The target is a PadR C-terminal domain-containing transcription regulator from Latilactobacillus sakei, possibly just one domain of it. The binder, a 126-residue nanobody, sits on a mostly helical site that runs out to the target's C-terminal tail.

Target sequence: MYVIALFNQEQATSLLQDRRHHYQKTQKQYQHKMQEYDAITDSIEKQKNLGRYLILKRRLMVCATELEWCDWAQDILTLNQNK

Starting nanobody: QVQLVESGGGSVQAGGSLRLSCAASGNTSDIKFLGWFRQAPGKEREGVAALFTTFDTTYYADSVKGRFTVSLDNAKNTVYLQMNSLKPEDTALYYCAARLARDADSDSNDDIKYYWGQGTQVTVSA

Backbone model:
Amino acid sequence: MYVIALFNQEQATSLLQDRRHHYQKTQKQYQHKMQEYDAITDSIEKQKNLGRYLILKRRLMVCATELEWCDWAQDILTLNQNK
Amino acid sequence: QVQLVESGGGSVQAGGSLRLSCAASGNTSDIKFLGWFRQAPGKEREGVAALFTTFDTTYYADSVKGRFTVSLDNAKNTVYLQMNSLKPEDTALYYCAARLARDADSDSNDDIKYYWGQGTQVTVSA
């Protein structure tokens, strides 16, 4: 995220908030799709969808990491707010 | 909600050591950030040292690196700031601060909230 390094703290905070909003929405979308997979009760059908589960799981892990990074980055900005 | 109580402040001569404590109570399992800030007379508040649970990392201001160590006792929900080789410039009111995990469903995603203690005074004389 080289763009954050180029901005003042107020602009960087705004970019982090926008990024966080994006990944919150994306996370909800993937959580909904994961619920569809979890609802599959037929074992043969569930096995056919294993690749989809792997992709969805990876996407959810990325979303969780991005949200945590946004919060961490804001903490770092706060620790440096008056320096 | 989290409540923070600092202790361990006092007066020491330059070169001395102090250990500050910050005891956390309430929703302590949700804490993601736990750290120390300080404010000297006539100056703005500044970050000193912090622990992050998310990335298992720490932060130190350049002015305190190598002299201060932040650590956590999970059993007591207490963060410590070990301050060695103290200088008169370290004289300040030291605050503990915490941030909890943010609600993913919150409509107010722009509001990061920190909980603050009342502060403990550290005075370092020449």
């Amino acid at each position: 995220m080289y763009v954050i390094a180029l901005f003042n703290q107020e602009q960087a905070t705004s970019l982090l908030q926008d990024r966080r909003h994006h990944y919150q929405k994306t996370q909800k979308q993937y959580q909904h799709k994961m619920q569809e997979y979890d609802a599959i009760t037929d074992s043969i059908e569930k096995q056919k969808n294993l690749g989809r589960y792997l992709i969805l799981k990876r996407r959810l892990m990325v979303c969780a990491t991005e949200l945590e990074w946004c919060d961490w980055a804001q903490d770092i900005l706060t620790l440096n707010q008056n320096k | 909600q989290v409540q923070l109580v600092e202790s361990g402040g006092g007066s020491v001569q330059a070169g001395g050591s102090l250990r500050l404590s910050c005891a956390a109570s309430g929703n302590t399992s949700d804490i993601k950030f736990l750290g120390w800030f300080r404010q000297a007379p006539g100056k703005e508040r500044e970050g000193v040292a912090a622990l992050f649970t998310t990335f298992d990392t720490t932060y130190y201001a350049d002015s305190v690196k190598g002299r201060f160590t932040v650590s956590l006792d999970n059993a007591k929900n207490t963060v410590y700031l070990q301050m060695n080789s103290l200088k008169p410039e370290d004289t300040a009111l030291y605050y503990c601060a915490a941030r909890l995990a943010r609600d993913a469903d919150s409509d107010s995603n722009d509001d990061i909230k920190y909980y603050w203690g009342q502060g403990t005074q550290v005075t370092v004389s020449a």

Numbering is sequential along each chain and follows no antibody scheme. All structures and binding outcomes here are computational estimates, and none has been measured.

At the start, the binder's F33, F37 and A50 gather around target L79, while CDR2 lies along the target helix from E68 to N80. CDR3 meets the target's acidic D71 and D75 and reaches a second helical stretch, from Q17 to K28. Each step edits the incumbent, the best design so far.

## Step 1: T53S

What is your best estimate: does T53S strengthen, weaken or preserve binding? It preserves it, by this prediction, and the incumbent stays. The edit removes a methyl group in CDR2, where neither threonine nor serine keeps a lasting contact with the target.

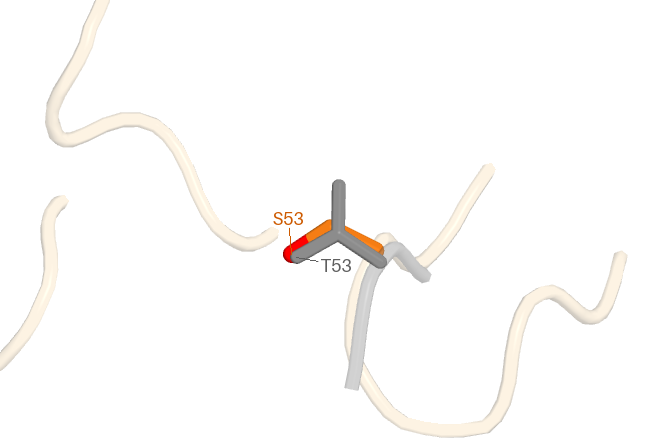
T53S, with the old side chain gray and the new one orange; target residues, blue in close-ups, are too distant to appear here. Dashes in these pictures mark polar contacts in a single prediction; only those that persist from model to model count as bonds in the text.

## Step 2: F52V, R99K and D110S

Is the F52V, R99K, D110S variant predicted to bind more strongly or more weakly? Far more weakly, so it is dropped. In the incumbent, F52 rests against target W72, D75, I76 and L79, R99 forms salt bridges with target D71 and D75, and D110 touches target Q17. The variant cannot be placed reliably on the target, and no single edit can be blamed.

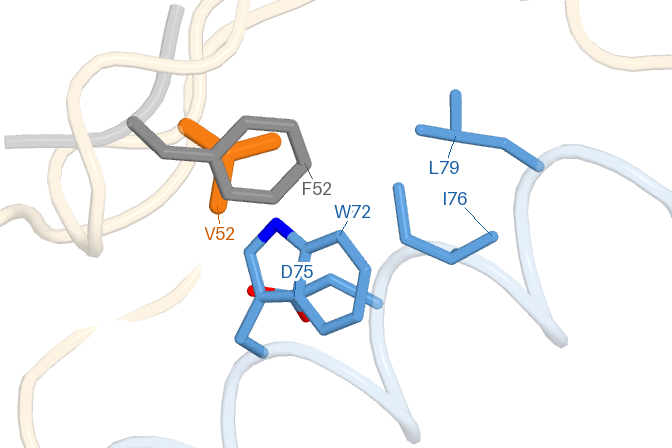
F52V beside target W72, D75, I76 and L79.

## Step 3: R99Y

Should R99Y go into affinity maturation? No; it is predicted to undermine binding severely. Tyrosine lacks the positive charge that pairs this CDR3 arginine with target D71 and D75. The variant has no dependable binding position to inspect, but losing those salt bridges is the likely cause.

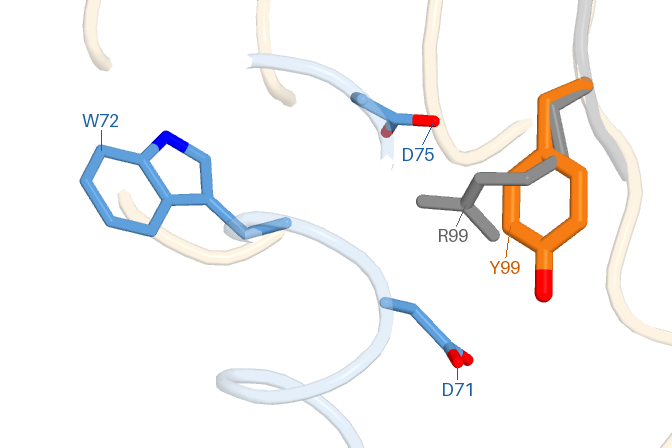
R99Y overlaid on the incumbent's pose, with target D71, W72 and D75.

## Step 4: D103L

Would you expect D103L to strengthen, weaken or preserve binding? It preserves it, by this estimate, and is not kept. Aspartate and leucine both only graze target R20 and Q24, which may be why exchanging charge for a hydrophobic group matters so little at this CDR3 position.

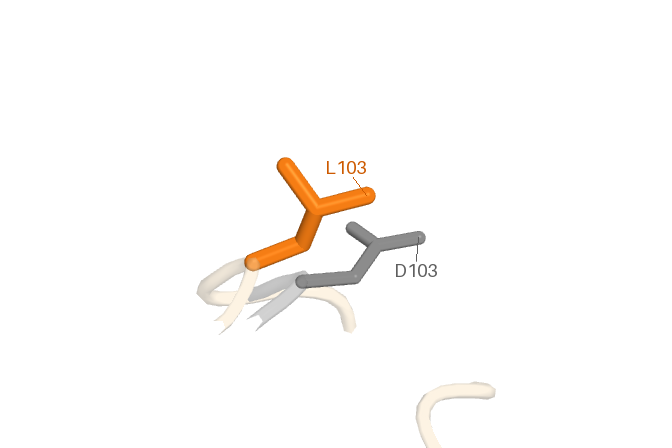
D103L, with no target residue near enough to be drawn.

## Step 5: A50R, F55Y and R99Y

Do A50R, F55Y and R99Y together raise or lower predicted binding? They lower it sharply and are discarded. In the incumbent, the small A50 touches target L79, and F55 lies against target E68, W69 and W72. No trustworthy arrangement emerges for the variant. Since R99Y alone does similar damage, the other edits cannot be judged.

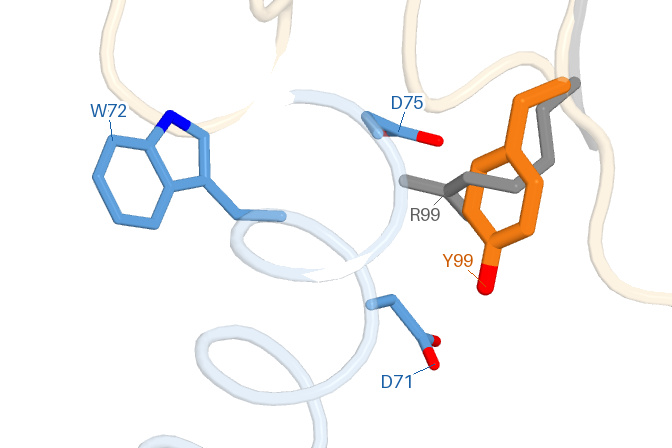
This variant's R99Y, laid onto the incumbent's pose near target D71, W72 and D75.

## Step 6: K32S, R99V and Y114L

Are K32S, R99V and Y114L worth carrying forward? No; modelled binding falls steeply, and the nanobody's placement becomes uncertain. Binder K32 only brushes target E68 to begin with. Valine, however, cannot replace the salt bridges of R99, nor leucine the hydrogen bonds from Y114 to target D75 and T78. The loss of R99 is again a suspect, though it is not isolated here.

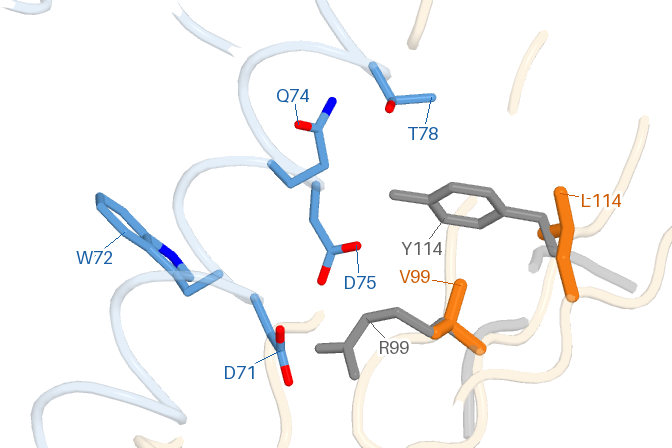
R99V and Y114L superimposed on the incumbent's pose, with target D71, W72, Q74, D75 and T78.

## Step 7: F52I

Can you estimate whether F52I strengthens, weakens or preserves binding? It strengthens it, by this prediction, and the variant becomes the incumbent. Isoleucine keeps contact with target W72 and D75 but gives up I76 and L79. Meanwhile, binder T54 settles against target W72, and binder T57 hydrogen-bonds to it. The smaller side chain may let CDR2 fit more closely around that tryptophan.

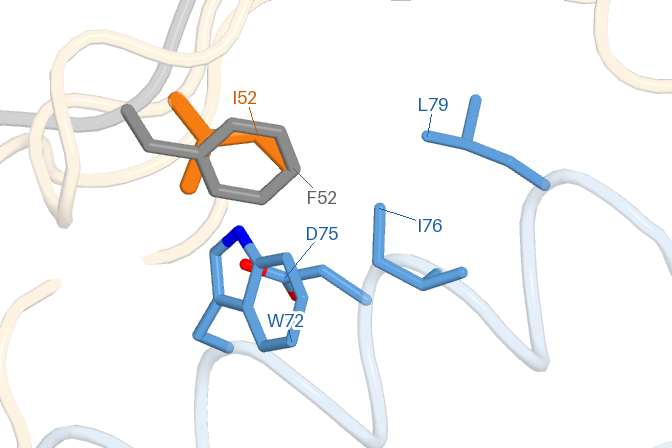
F52I among target W72, D75, I76 and L79.

## Step 8: T54S

Is T54S predicted to strengthen or weaken binding? Neither; it stays about the same, as does the incumbent. Serine retains the hydroxyl, the hydrogen bond to target E68 and the contact with target W72, so threonine's methyl group appears dispensable.

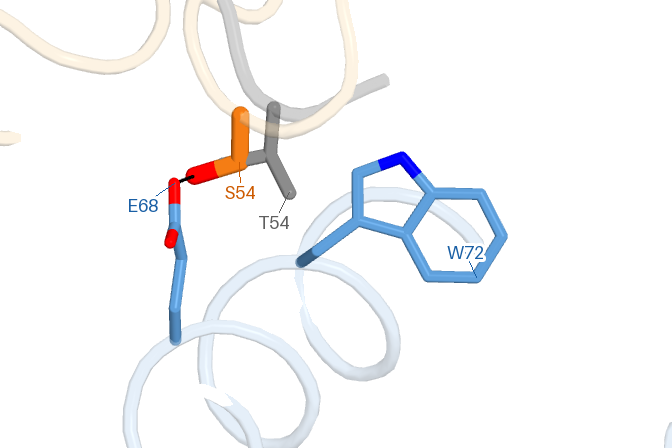
T54S next to target E68 and W72.

## Step 9: F33L, I52Y and D110L

Should F33L, I52Y and D110L be adopted? No; they are expected to weaken binding greatly. In CDR1, L33 no longer reaches target L79. Binder Y52 loses target D75, and L110 loses the backbone hydrogen bond to target Q17. Binder T54 and T57 also let go of target W72, suggesting that a ring at position 52 disturbs that fit, although any of the edits could contribute.

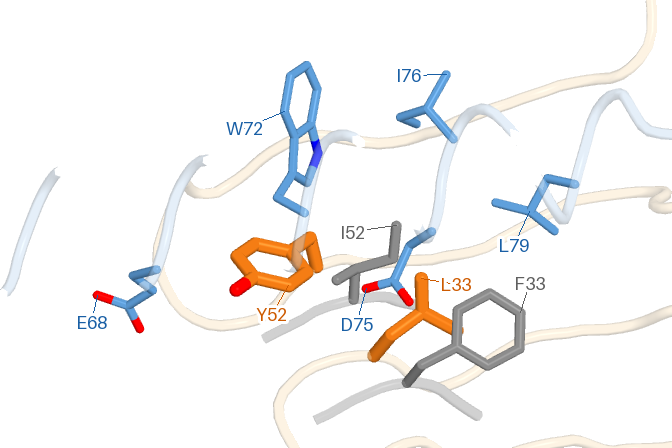
I52Y and F33L with target E68, W72, D75, I76 and L79.

## Step 10: S106E

What would you guess S106E does to binding? It preserves it, by this estimate, leaving the incumbent in place. Where serine hardly meets target Q24, E106 makes backbone hydrogen bonds to target R20 and Q24. Binder D103 and S108 also gain hydrogen bonds to target R20. The contacts do not explain why these additions bring no clear benefit.

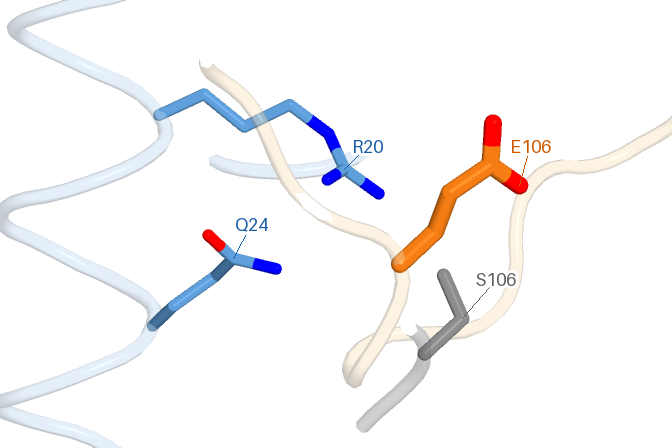
S106E beside target R20 and Q24.

## Step 11: T54I, R102K and Y114H

Are T54I, R102K and Y114H predicted to tighten or loosen binding? They loosen it greatly in the prediction and are rejected. Binder I54 has no hydroxyl for target E68, K102 loses the salt bridge to target D71 while staying near the like-charged target R20, and H114 loses the hydrogen bonds to target D75 and T78. These polar losses probably add up, in unknown shares.

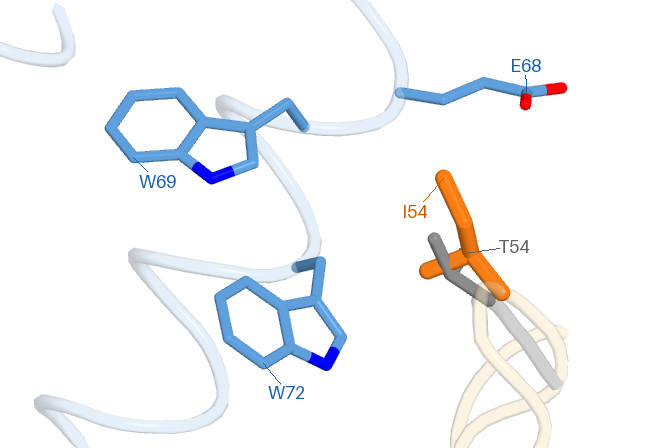
T54I against target E68, W69 and W72.

## Step 12: D111P

Does D111P belong in affinity maturation? It is optional; predicted binding seems unaffected, and the incumbent stands. Both residues merely skim target Q17, so this part of CDR3 apparently tolerates losing a charge and gaining a stiffer backbone.

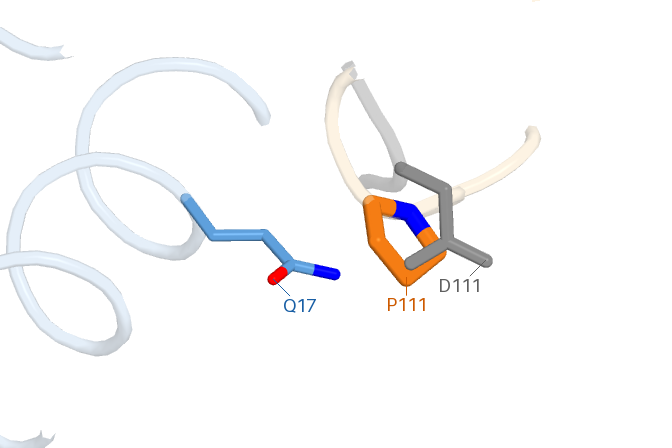
D111P near target Q17.

## Step 13: D105N, S106E and D110I

Would you estimate that D105N, S106E and D110I strengthen, weaken or preserve binding? They strengthen it, by this prediction, and all three enter the incumbent. Binder N105 has only glancing contact with target Q24 and K28, and I110 gives up the backbone hydrogen bond to target Q17. Binder D103, E106 and S108 engage target R20, with E106 also bonding to target Q24.

S106E alone makes those same bonds without a clear gain. The benefit therefore seems to need D105N, D110I or some combination of the edits, for reasons the contacts leave open.

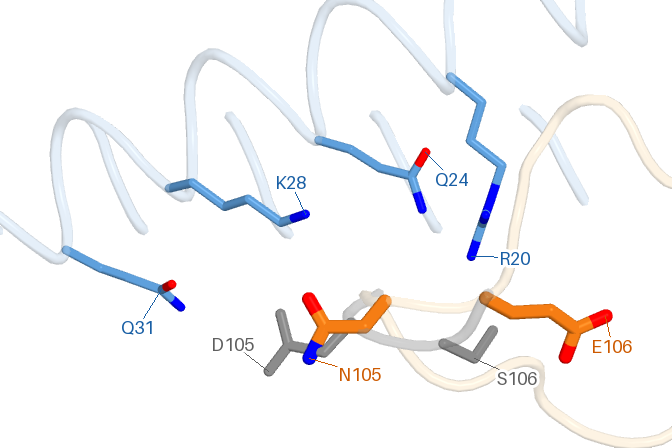
S106E and D105N with target R20, Q24, K28 and Q31.

## Step 14: R102Y

Is R102Y predicted to strengthen or weaken binding? To weaken it, so arginine stays. Tyrosine removes the positive charge beside target R20 and lies against target R20, Q24 and L67, but forfeits the salt bridge to target D71. Binder R99 picks up a bridge to that aspartate, yet binder Y59, D103 and A104 lose hydrogen bonds. Arginine seems worth keeping despite the nearby repulsion.

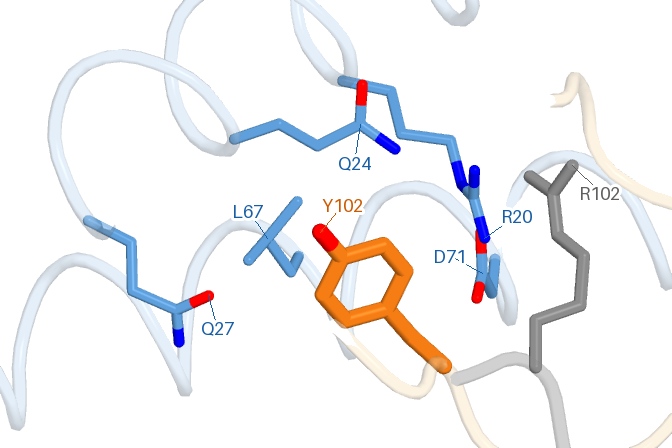
R102Y among target R20, Q24, Q27, L67 and D71.

## Step 15: D103E, D111E and Y114R

Should D103E, D111E and Y114R go forward? No; they reduce predicted binding. Binder R114 forms a salt bridge with target D75 and still hydrogen-bonds to target T78. However, E103 and E106 lack the incumbent's backbone bonds to target R20, and E111 loses the bond to target Q17. The longer acidic side chains may unsettle CDR3, though Y114R could also carry a cost.

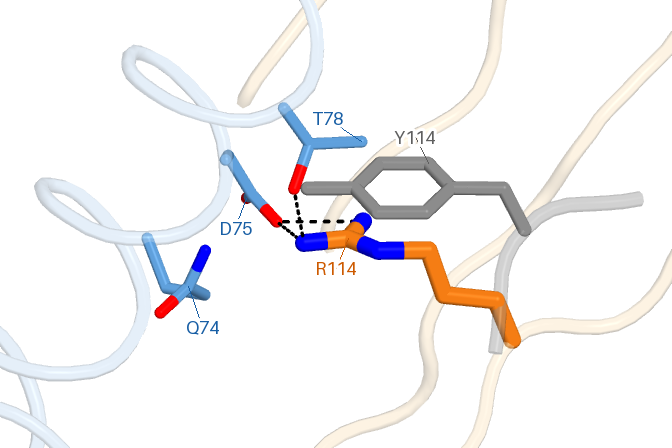
Y114R beside target Q74, D75 and T78.

## Step 16: T57Y, Y59F and N105Y

How do you expect T57Y, Y59F and N105Y to affect binding? They weaken it greatly, by this estimate, and are set aside. Binder Y57 leans on target W72 and I76 but loses the hydrogen bond to W72, while F59 cannot bond to target N80 and K83. Binder Y105 scarcely reaches target K28, and CDR3 loses backbone bonds to target R20 and Q24. Either new tyrosine may be too bulky for its loop.

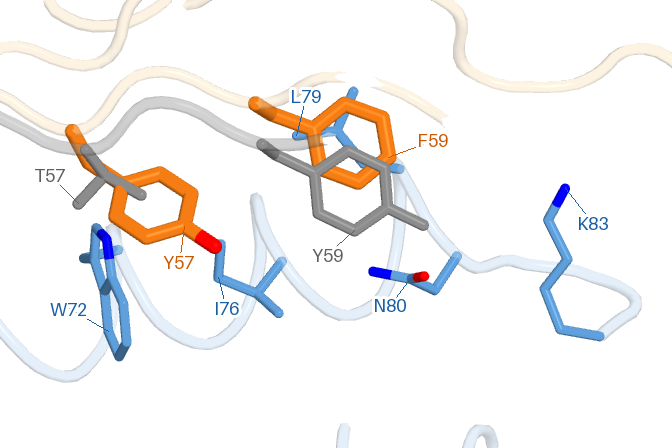
Y59F and T57Y with target W72, I76, L79, N80 and K83.

## Step 17: Y59F

Is Y59F alone predicted to strengthen or weaken binding? Neither; it is about unchanged, and the incumbent is retained. The ring still rests on target L79 and N80, so the hydroxyl's bonds to target N80 and K83 seem expendable. This points to T57Y, N105Y or a combined effect as the trouble in step 16.

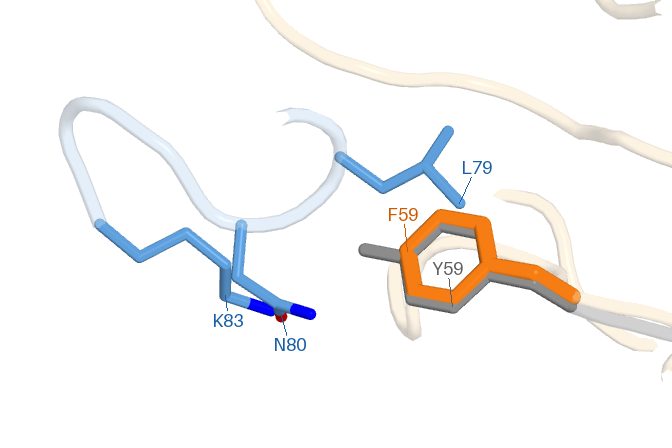
Y59F next to target L79, N80 and K83.

## The resulting design

The best design carries F52I, D105N, S106E and D110I. It is predicted to bind far better than the start, with a confidently modelled interface.

Final nanobody: QVQLVESGGGSVQAGGSLRLSCAASGNTSDIKFLGWFRQAPGKEREGVAALITTFDTTYYADSVKGRFTVSLDNAKNTVYLQMNSLKPEDTALYYCAARLARDANEDSNIDIKYYWGQGTQVTVSA

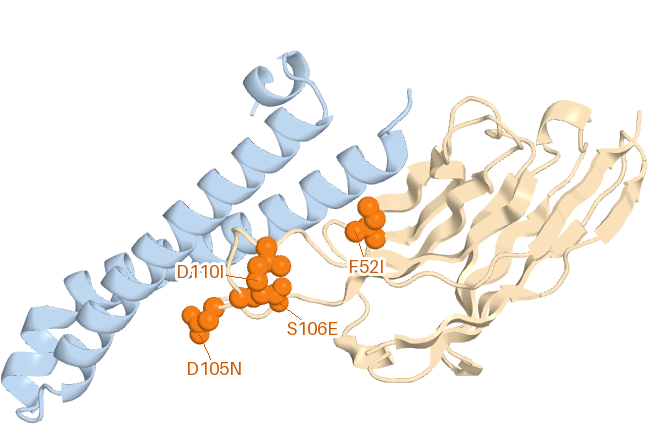
The final complex, with the target pale blue, the binder pale orange and the side chains that differ from the start as orange spheres.

## What this target wants

The predictions favor arginines at binder positions 99 and 102, facing target D71 and D75. Tyrosine alone at either position lowers predicted binding, severely at 99, and every combination replacing either arginine fares poorly, even with lysine. Binder Y114 adds hydrogen bonds to target D75 and T78 and looks worth keeping, though it is never changed alone.

Around target W72, they favor a medium-sized, branched hydrophobic residue, isoleucine, over a ring at binder position 52, with small hydroxyl-bearing residues at 54 and probably 57. Target L79 stays surrounded by binder F33, F37, A50 and an aromatic ring at 59, whose hydroxyl is optional.

Along target R20 and Q24, the favored CDR3 combines N105, E106 and I110 and holds on largely through backbone hydrogen bonds. Extra contacts alone do not guarantee a predicted gain, so avoid buying them at the expense of the arginine salt bridges or the fit around target W72.